User: The target is a putative pre-16S rRNA nuclease from Balneolaceae.

Target sequence: MTAAYGRYLGIDVGSKRVGIARSDLFKSFASPVGTFSPEESFQEVRRQVESEGPIEGIVVGWPLTPQGDPTHSTELVKEYIKELGRKFPDIKIHREDERYSSRKARKILVESGVPKKKREEKGRVDQAAAAYLLQEFLDSNPNI

Starting antibody Fv: VH: EVTLKESGPALVKPTQTLTLTCTFSGFSLSTPNMGVGWIRQPPGKALEWLANIDWDDDKYYNPSLKNRLTISKDTSKNQVVLTMTNMDPVDTATYYCARTSNNGVMVWGQGTMVTVSS VL: DIQMTQSPSSLSASVGDRVTITCLASEDINSQLAWYQQKPGKAPKLLIYAADILESGVPSRFSGSGSGTDYTLTISSLQPEDFATYYCQQHYSKVWTFGGGTKVEIK

A model of the two together, with the target as the first chain:
């Protein structure tokens, strides 16, 4: 019927650091963009929307316990999403279950051969987690 | 300020084709993630989505209306046109155009009442 | 199509009451749900999108909640100007669907 044209962003929200990833225009592959403070992350999202677009949607990791219950991190992410919606009301915001994504991001870094020193850099794990959650979302939603 | 205004006939005979024009201001369909859509509401009944057209010319239609709907845009004129074929008295409704986005209907037009009768 | 089942179809409440309206999606819509208010003779107006994000200018007594298939609009303290019909709508798929509406009458 129609071809989707526009990138998705993936965001791994933390209190001090926010990891950001971005897809290609055809939403096939996710790549890390960087790691930012929460305040700087909104500036980077605006840069993506205004200069690297079109941005069709944003996928935000949604932290839950293994039992599926909210955590205190869930409230942090909820406030981040509220601010995203306020700043970028025309961009669709998806929530992606994060229960295993950080563990898989570290596994991806290990399996890729990234040296231990670089794997332990705080920002590298965060942006890898953002790329992982975005890739999982895209793979699960090929028609988006 | 975003505004949208519907124009077209108030009365249409059964089997005729309805053509509605939405003229809007305060935004451009060349801006990514912007769209215009059409929603109708029969008197005293629920809202029914008809069609959307997006900034990149992607078009989406209510599948229950099959091949009766066509939506198009003229970005230079800030206009969107909806065509609905083979009108029937059950299609009597208020027709709204609207500014849409990936998050739903952001701004509604005032609506125009279309009556389908002999 | 994703079907949206809205309940109740109507309700009556007094000024100051807490009002709860529910919307059930036939499949998981990932919180991609909007709520609209329509007063008699007027076009609808957006209240909430993405399940729980309040549109600018909407009073804080309105709130949205829910996830997956189950969603709720709450009016914490009903005011006379809240007499209206409320609609939910999923914006998850490319084919949009509305709930059947809930008419809120003030006693």

Model: The structures and outcomes here all come from computational prediction, with no binding measured.

User: I number each chain sequentially, with H: for heavy, L: for light and no prefix for the target. How does H:D56Q compare in affinity with the starting template?

Model: It is predicted to outperform it and becomes the template. In CDR-H2, H:D56 only grazes Y5, whereas glutamine hydrogen-bonds to the Y5 backbone, probably because it is longer and can donate a hydrogen bond. L:I53 also gains contact with I93.

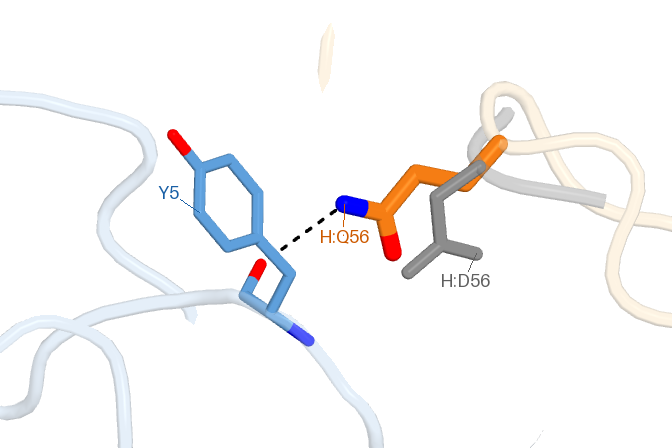
H:D56Q beside Y5, with the old side chain gray, the new one orange and target residues blue. In every panel, a dashed line is a polar contact in that particular model; some don't hold up in repeat predictions, and the text doesn't count them.

User: What would you expect L:S93T to do to binding strength?

Model: Probably nothing, so the template stays. Neither side chain keeps a lasting target contact at this CDR-L3 position.

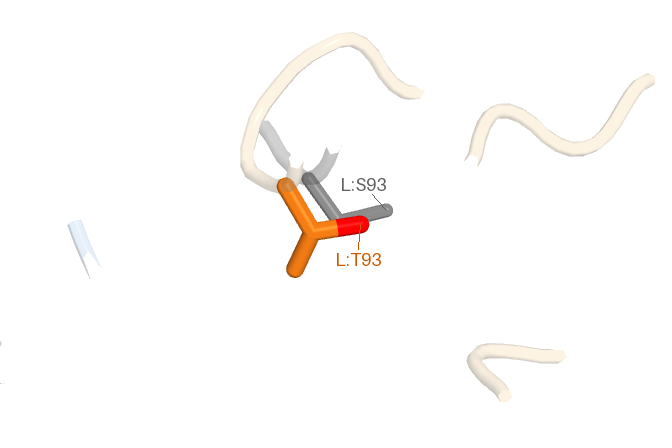
L:S93T, with no target residue close enough to draw.

User: Is binding worse or better with H:N33T/H:R99H/L:S31G?

Model: Far worse, by prediction. In the template, H:N33 in CDR-H1 hydrogen-bonds to the I55 backbone, H:R99 in CDR-H3 forms a salt bridge with D90, and L:S31 in CDR-L1 brushes R95. The mutant cannot be placed reliably. A shorter, mostly neutral histidine plausibly loses the salt bridge, but no edit can be blamed alone.

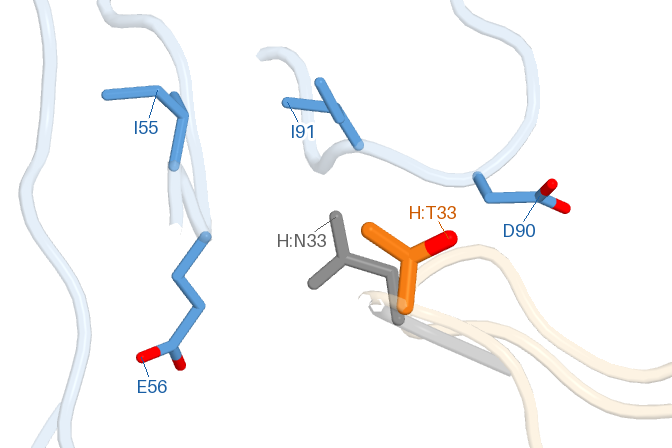
H:N33T laid onto the template's pose, with I55, E56, D90 and I91.

User: Does H:S101T disrupt association with the target?

Model: Yes, modelled association is severely disrupted. This CDR-H3 residue still rests against D90, and H:M34 now does too. However, H:N102 loses its hydrogen bond to the D90 backbone, and the packing of L:N30 against H94 and L:I53 against I93 disappears. The extra methyl may shift the whole fit.

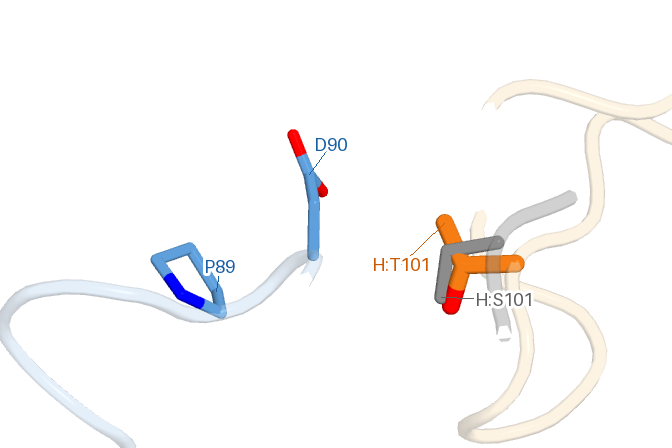
H:S101T with P89 and D90.

User: Does H:Q56I/H:N103Q/L:N30H improve binding, or is it a liability?

Model: It is predicted to be a major liability, leaving no dependable binding arrangement. Each replaced residue makes hydrogen bonds: H:Q56 to the Y5 backbone, H:N103 in CDR-H3 to the P89 and I91 backbone, and L:N30 in CDR-L1 to H94. Isoleucine's side chain cannot do this, and glutamine may overshoot, though their effects are not separable.

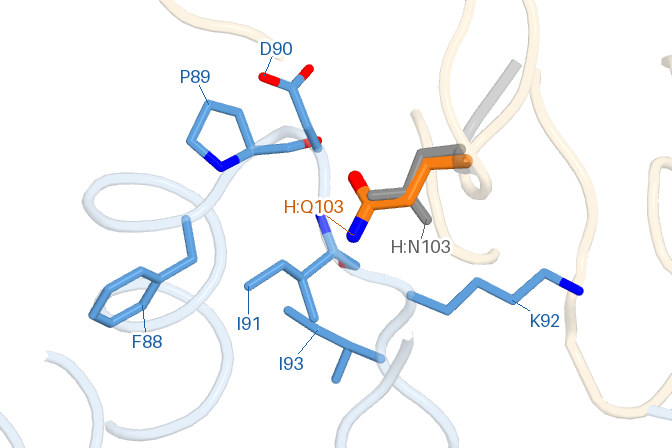
H:N103Q laid onto the template's pose, with F88 through I93.

User: How does H:N103Q/L:N30F/L:Y92H compare with the template?

Model: Its predicted affinity falls far short, and its position on the target is uncertain. Besides the H:N103 and L:N30 contacts, it alters L:Y92 in CDR-L3, which hydrogen-bonds to N141 and, through its own backbone, to K92. Sharing H:N103Q with the previous mutant makes that edit a suspect, without isolating it.

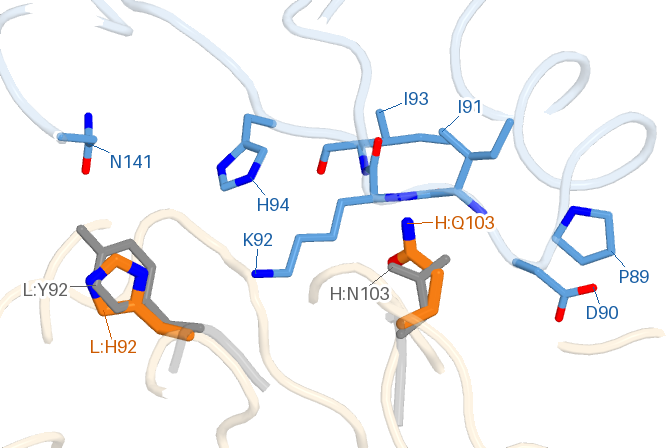
H:N103Q/L:Y92H laid onto the template's pose, with P89 through H94 and N141.

User: What should H:M34V do to binding strength?

Model: Probably strengthen it, and this mutant becomes the template. Both side chains only skim D90 from CDR-H1. H:N102 now bonds to the D90 backbone through its own backbone instead of its side chain, so valine may act indirectly, by adjusting how the loops sit.

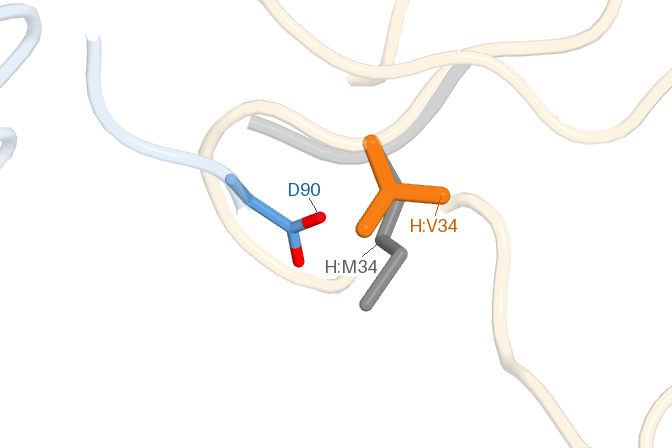
H:M34V with D90.

User: On this template, is binding worse or better with L:S93T?

Model: Neither; predicted binding is unchanged. The position again makes no stable target contact, and serine stays.

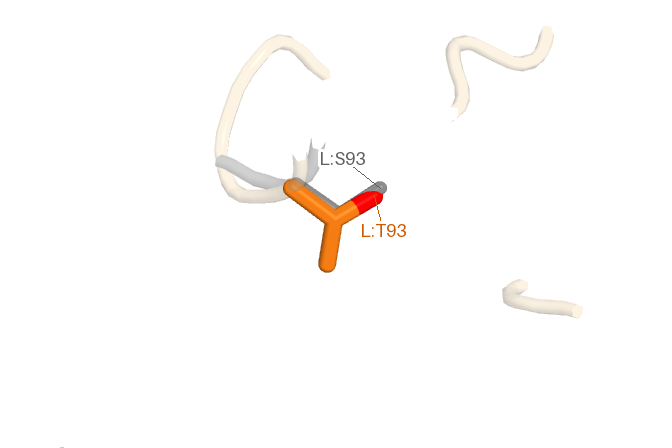
L:S93T, with no target residue within drawing range.

User: Does H:N103D/L:Y49T/L:I53V disrupt association?

Model: Yes, severely in the prediction, with no credible complex. In the template, framework residue L:Y49 hydrogen-bonds to the G85 backbone, and L:I53 in CDR-L2 lies against I81 and I93. Smaller replacements may not reach, while aspartate lacks the donor that H:N103 offers P89 and I91. Any of these could contribute.

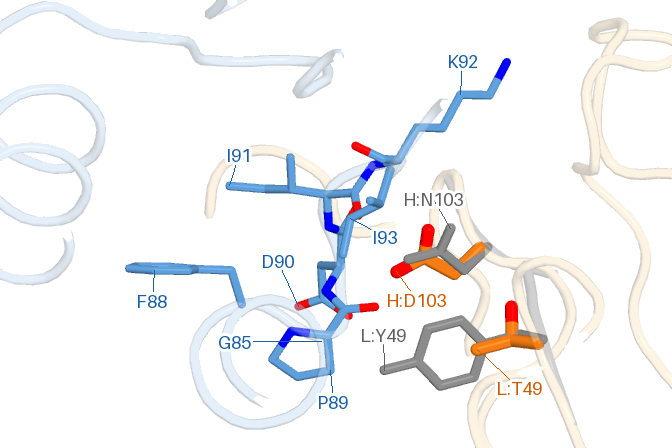
H:N103D/L:Y49T laid onto the template's pose, with G85 and F88 through I93.

User: Is H:S101K/H:N103D/L:Y92I an improvement or a liability?

Model: A large computed liability, with no trustworthy placement. Lysine may crowd the spot where H:S101 meets D90, aspartate again removes the H:N103 donor, and isoleucine cannot replace tyrosine's hydrogen bond to N141. Their individual costs are unknown.

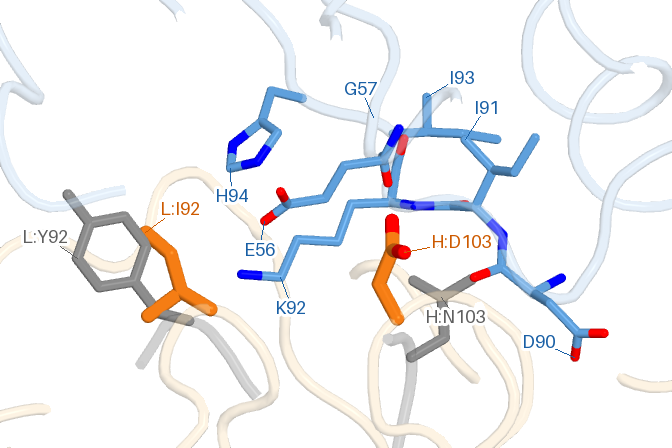
H:N103D/L:Y92I laid onto the template's pose, with E56, G57 and D90 through H94.

User: How does H:Q56R/L:Q32N/L:A51L compare in affinity?

Model: It is predicted to outperform the template and replaces it. H:Q56 by now only brushes A4, Y5 and P54. Arginine packs against A4, hydrogen-bonds to the Y5 backbone and forms a salt bridge with the target's E56, although it nears the positive K27. In CDR-L1, L:Q32N gives up a hydrogen bond to the I93 backbone and packing with H94, leaving faint contact with K92 and I93. In CDR-L2, L:A51L adds a slight touch on R95.

Elsewhere, H:P32 meets P54, and L:N30 packs against R95 and bonds to its backbone. The H:W55 contact with P54, the L:I53 contact with I81 and the L:D52 salt bridge with R95 are lost. Arginine is a plausible contributor, but the gain belongs to the edits together.

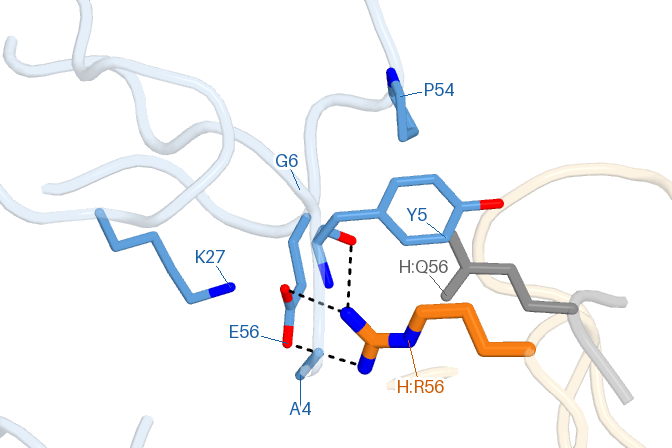
H:Q56R with A4, Y5, G6, K27, P54 and E56.

User: What would you expect from L:E55Q?

Model: Probably no change in binding, so it is not kept. This CDR-L2 position has no persistent target contact, charged or neutral.

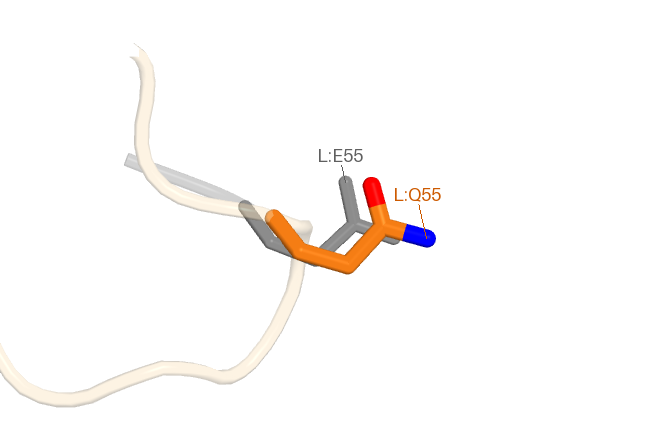
L:E55Q, with no target residue near enough to show.

User: Is binding worse or better with H:N103L?

Model: Far worse in the prediction, which gives no reliable pose. Leucine is about asparagine's size, but its side chain cannot hydrogen-bond to the P89 and I91 backbone. Together with the glutamine and aspartate mutants, this lone edit suggests a need for an amide at just this reach.

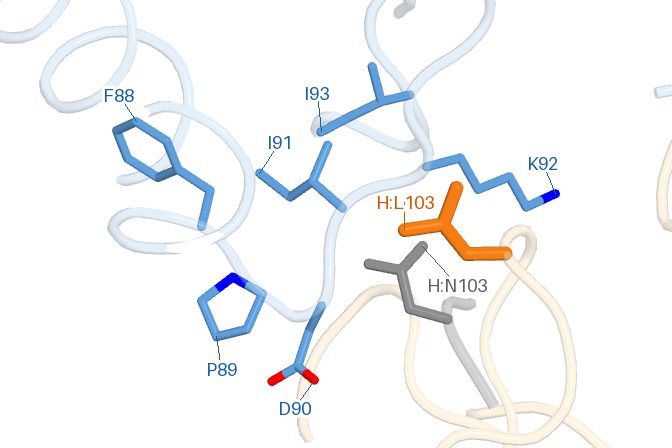
H:N103L with F88 through I93.

User: Does H:R56M/H:N103Y/H:M106F disrupt association?

Model: Yes, predicted association is badly disrupted, and the bound geometry is unresolved. Methionine cannot keep the salt bridge with E56, tyrosine replaces the H:N103 amide with a bulky ring, and phenylalanine enlarges a CDR-H3 residue that only grazes P89 and D90. Losing H:N103 might suffice, but the others may add to it.

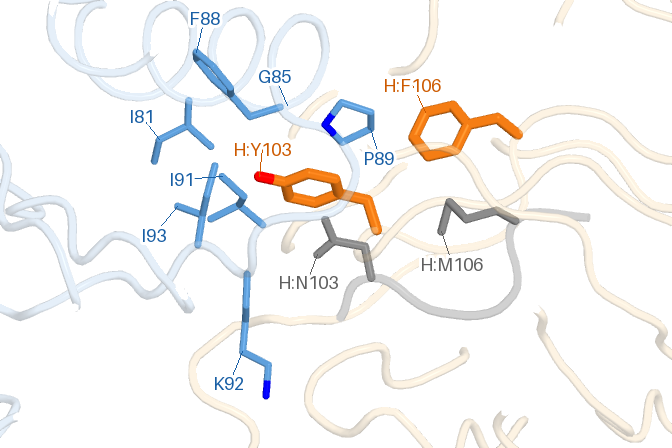
H:N103Y/H:M106F with I81, G85, F88, P89 and I91 through I93.

User: Does L:D52W improve binding, or is it a liability?

Model: Neither; it is modelled as neutral, and the template stays. Aspartate in CDR-L2 rests against K82, while tryptophan also reaches W62, K78, I81 and R95. L:S31 gains a hydrogen bond to R95, but the L:H91 backbone loses its bond to K92. The changes may cancel.

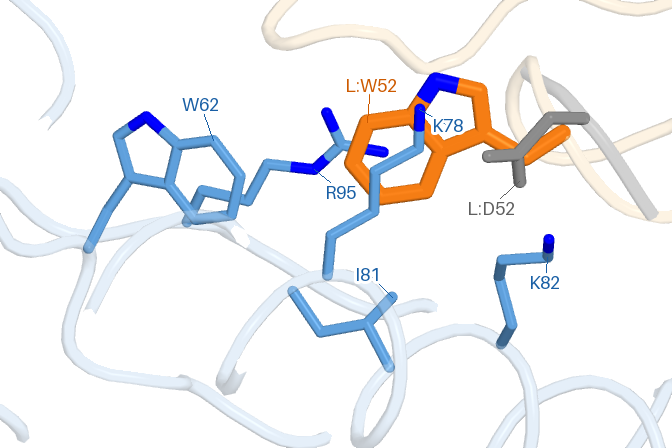
L:D52W with W62, K78, I81, K82 and R95.

User: How does L:H91E compare with the template?

Model: It matches it closely in predicted affinity and is not kept. This CDR-L3 residue retains its backbone hydrogen bond to K92 and adds a salt bridge there. The cost of taking water away from the charges may offset their attraction.

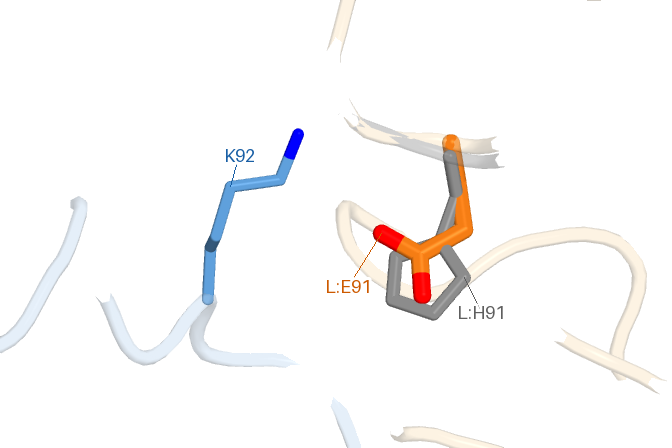
L:H91E with K92.

User: What would you expect L:H91L to do to binding?

Model: Probably nothing, so histidine stays. The backbone bond to K92 persists, suggesting that the side chain matters little. H:N102 loses hydrogen bonds to the E56 and D90 backbones, and the contacts do not explain why that has no evident cost.

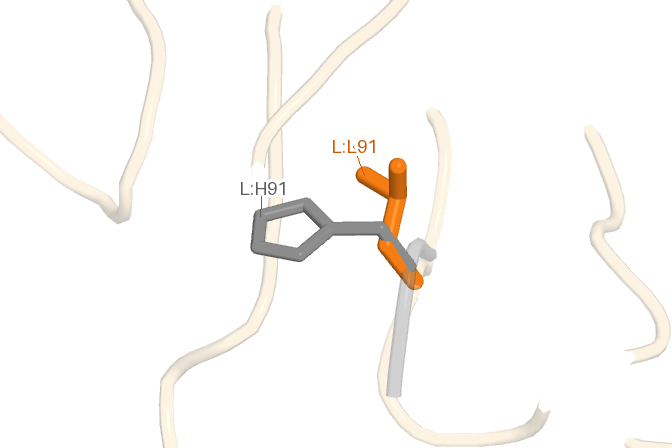
L:H91L, with no target residue close enough to draw.

User: Which design is best overall, and what does this target want from a binder?

Model: The best carries H:M34V/H:D56R/L:Q32N/L:A51L and is predicted to bind far better than the start.

Its sequence: VH: EVTLKESGPALVKPTQTLTLTCTFSGFSLSTPNVGVGWIRQPPGKALEWLANIDWRDDKYYNPSLKNRLTISKDTSKNQVVLTMTNMDPVDTATYYCARTSNNGVMVWGQGTMVTVSS VL: DIQMTQSPSSLSASVGDRVTITCLASEDINSNLAWYQQKPGKAPKLLIYALDILESGVPSRFSGSGSGTDYTLTISSLQPEDFATYYCQQHYSKVWTFGGGTKVEIK

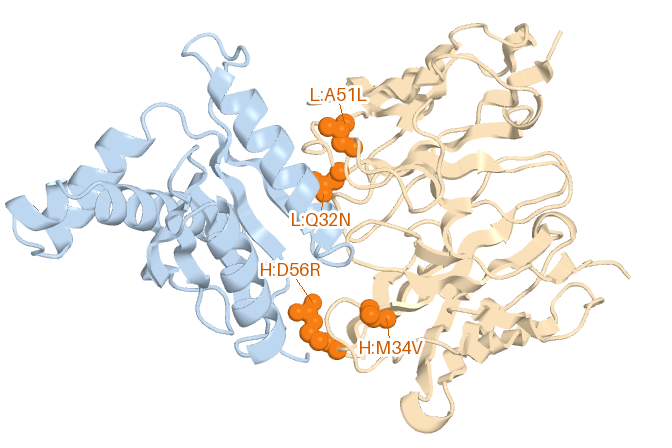
The whole final complex, with the target pale blue, the binder pale orange and side chains differing from the start as orange spheres.

The predictions favor a binder that hydrogen-bonds to the target's backbone along the loop and strand from P89 to R95. The clearest preferences are asparagine at H:N103 and a small serine at H:S101 beside D90. Valine is favored over methionine at H:V34. At H:R56, a long hydrogen-bond donor suits Y5, and a positive charge can pair with E56.

The interface also rests on H:R99 pairing with D90, on H:N33, L:Y49 and L:N30 bonding to the backbone at I55, G85 and R95, and on the L:Y92 backbone bonding to K92, though none of these is edited alone.

The predictions argue against changing the length, charge or polarity of H:N103, or adding bulk at H:S101. Extra contacts at L:D52 or L:H91 bring no expected gain, and neither do conservative edits at L:E55 and L:S93, which lie off the contact surface.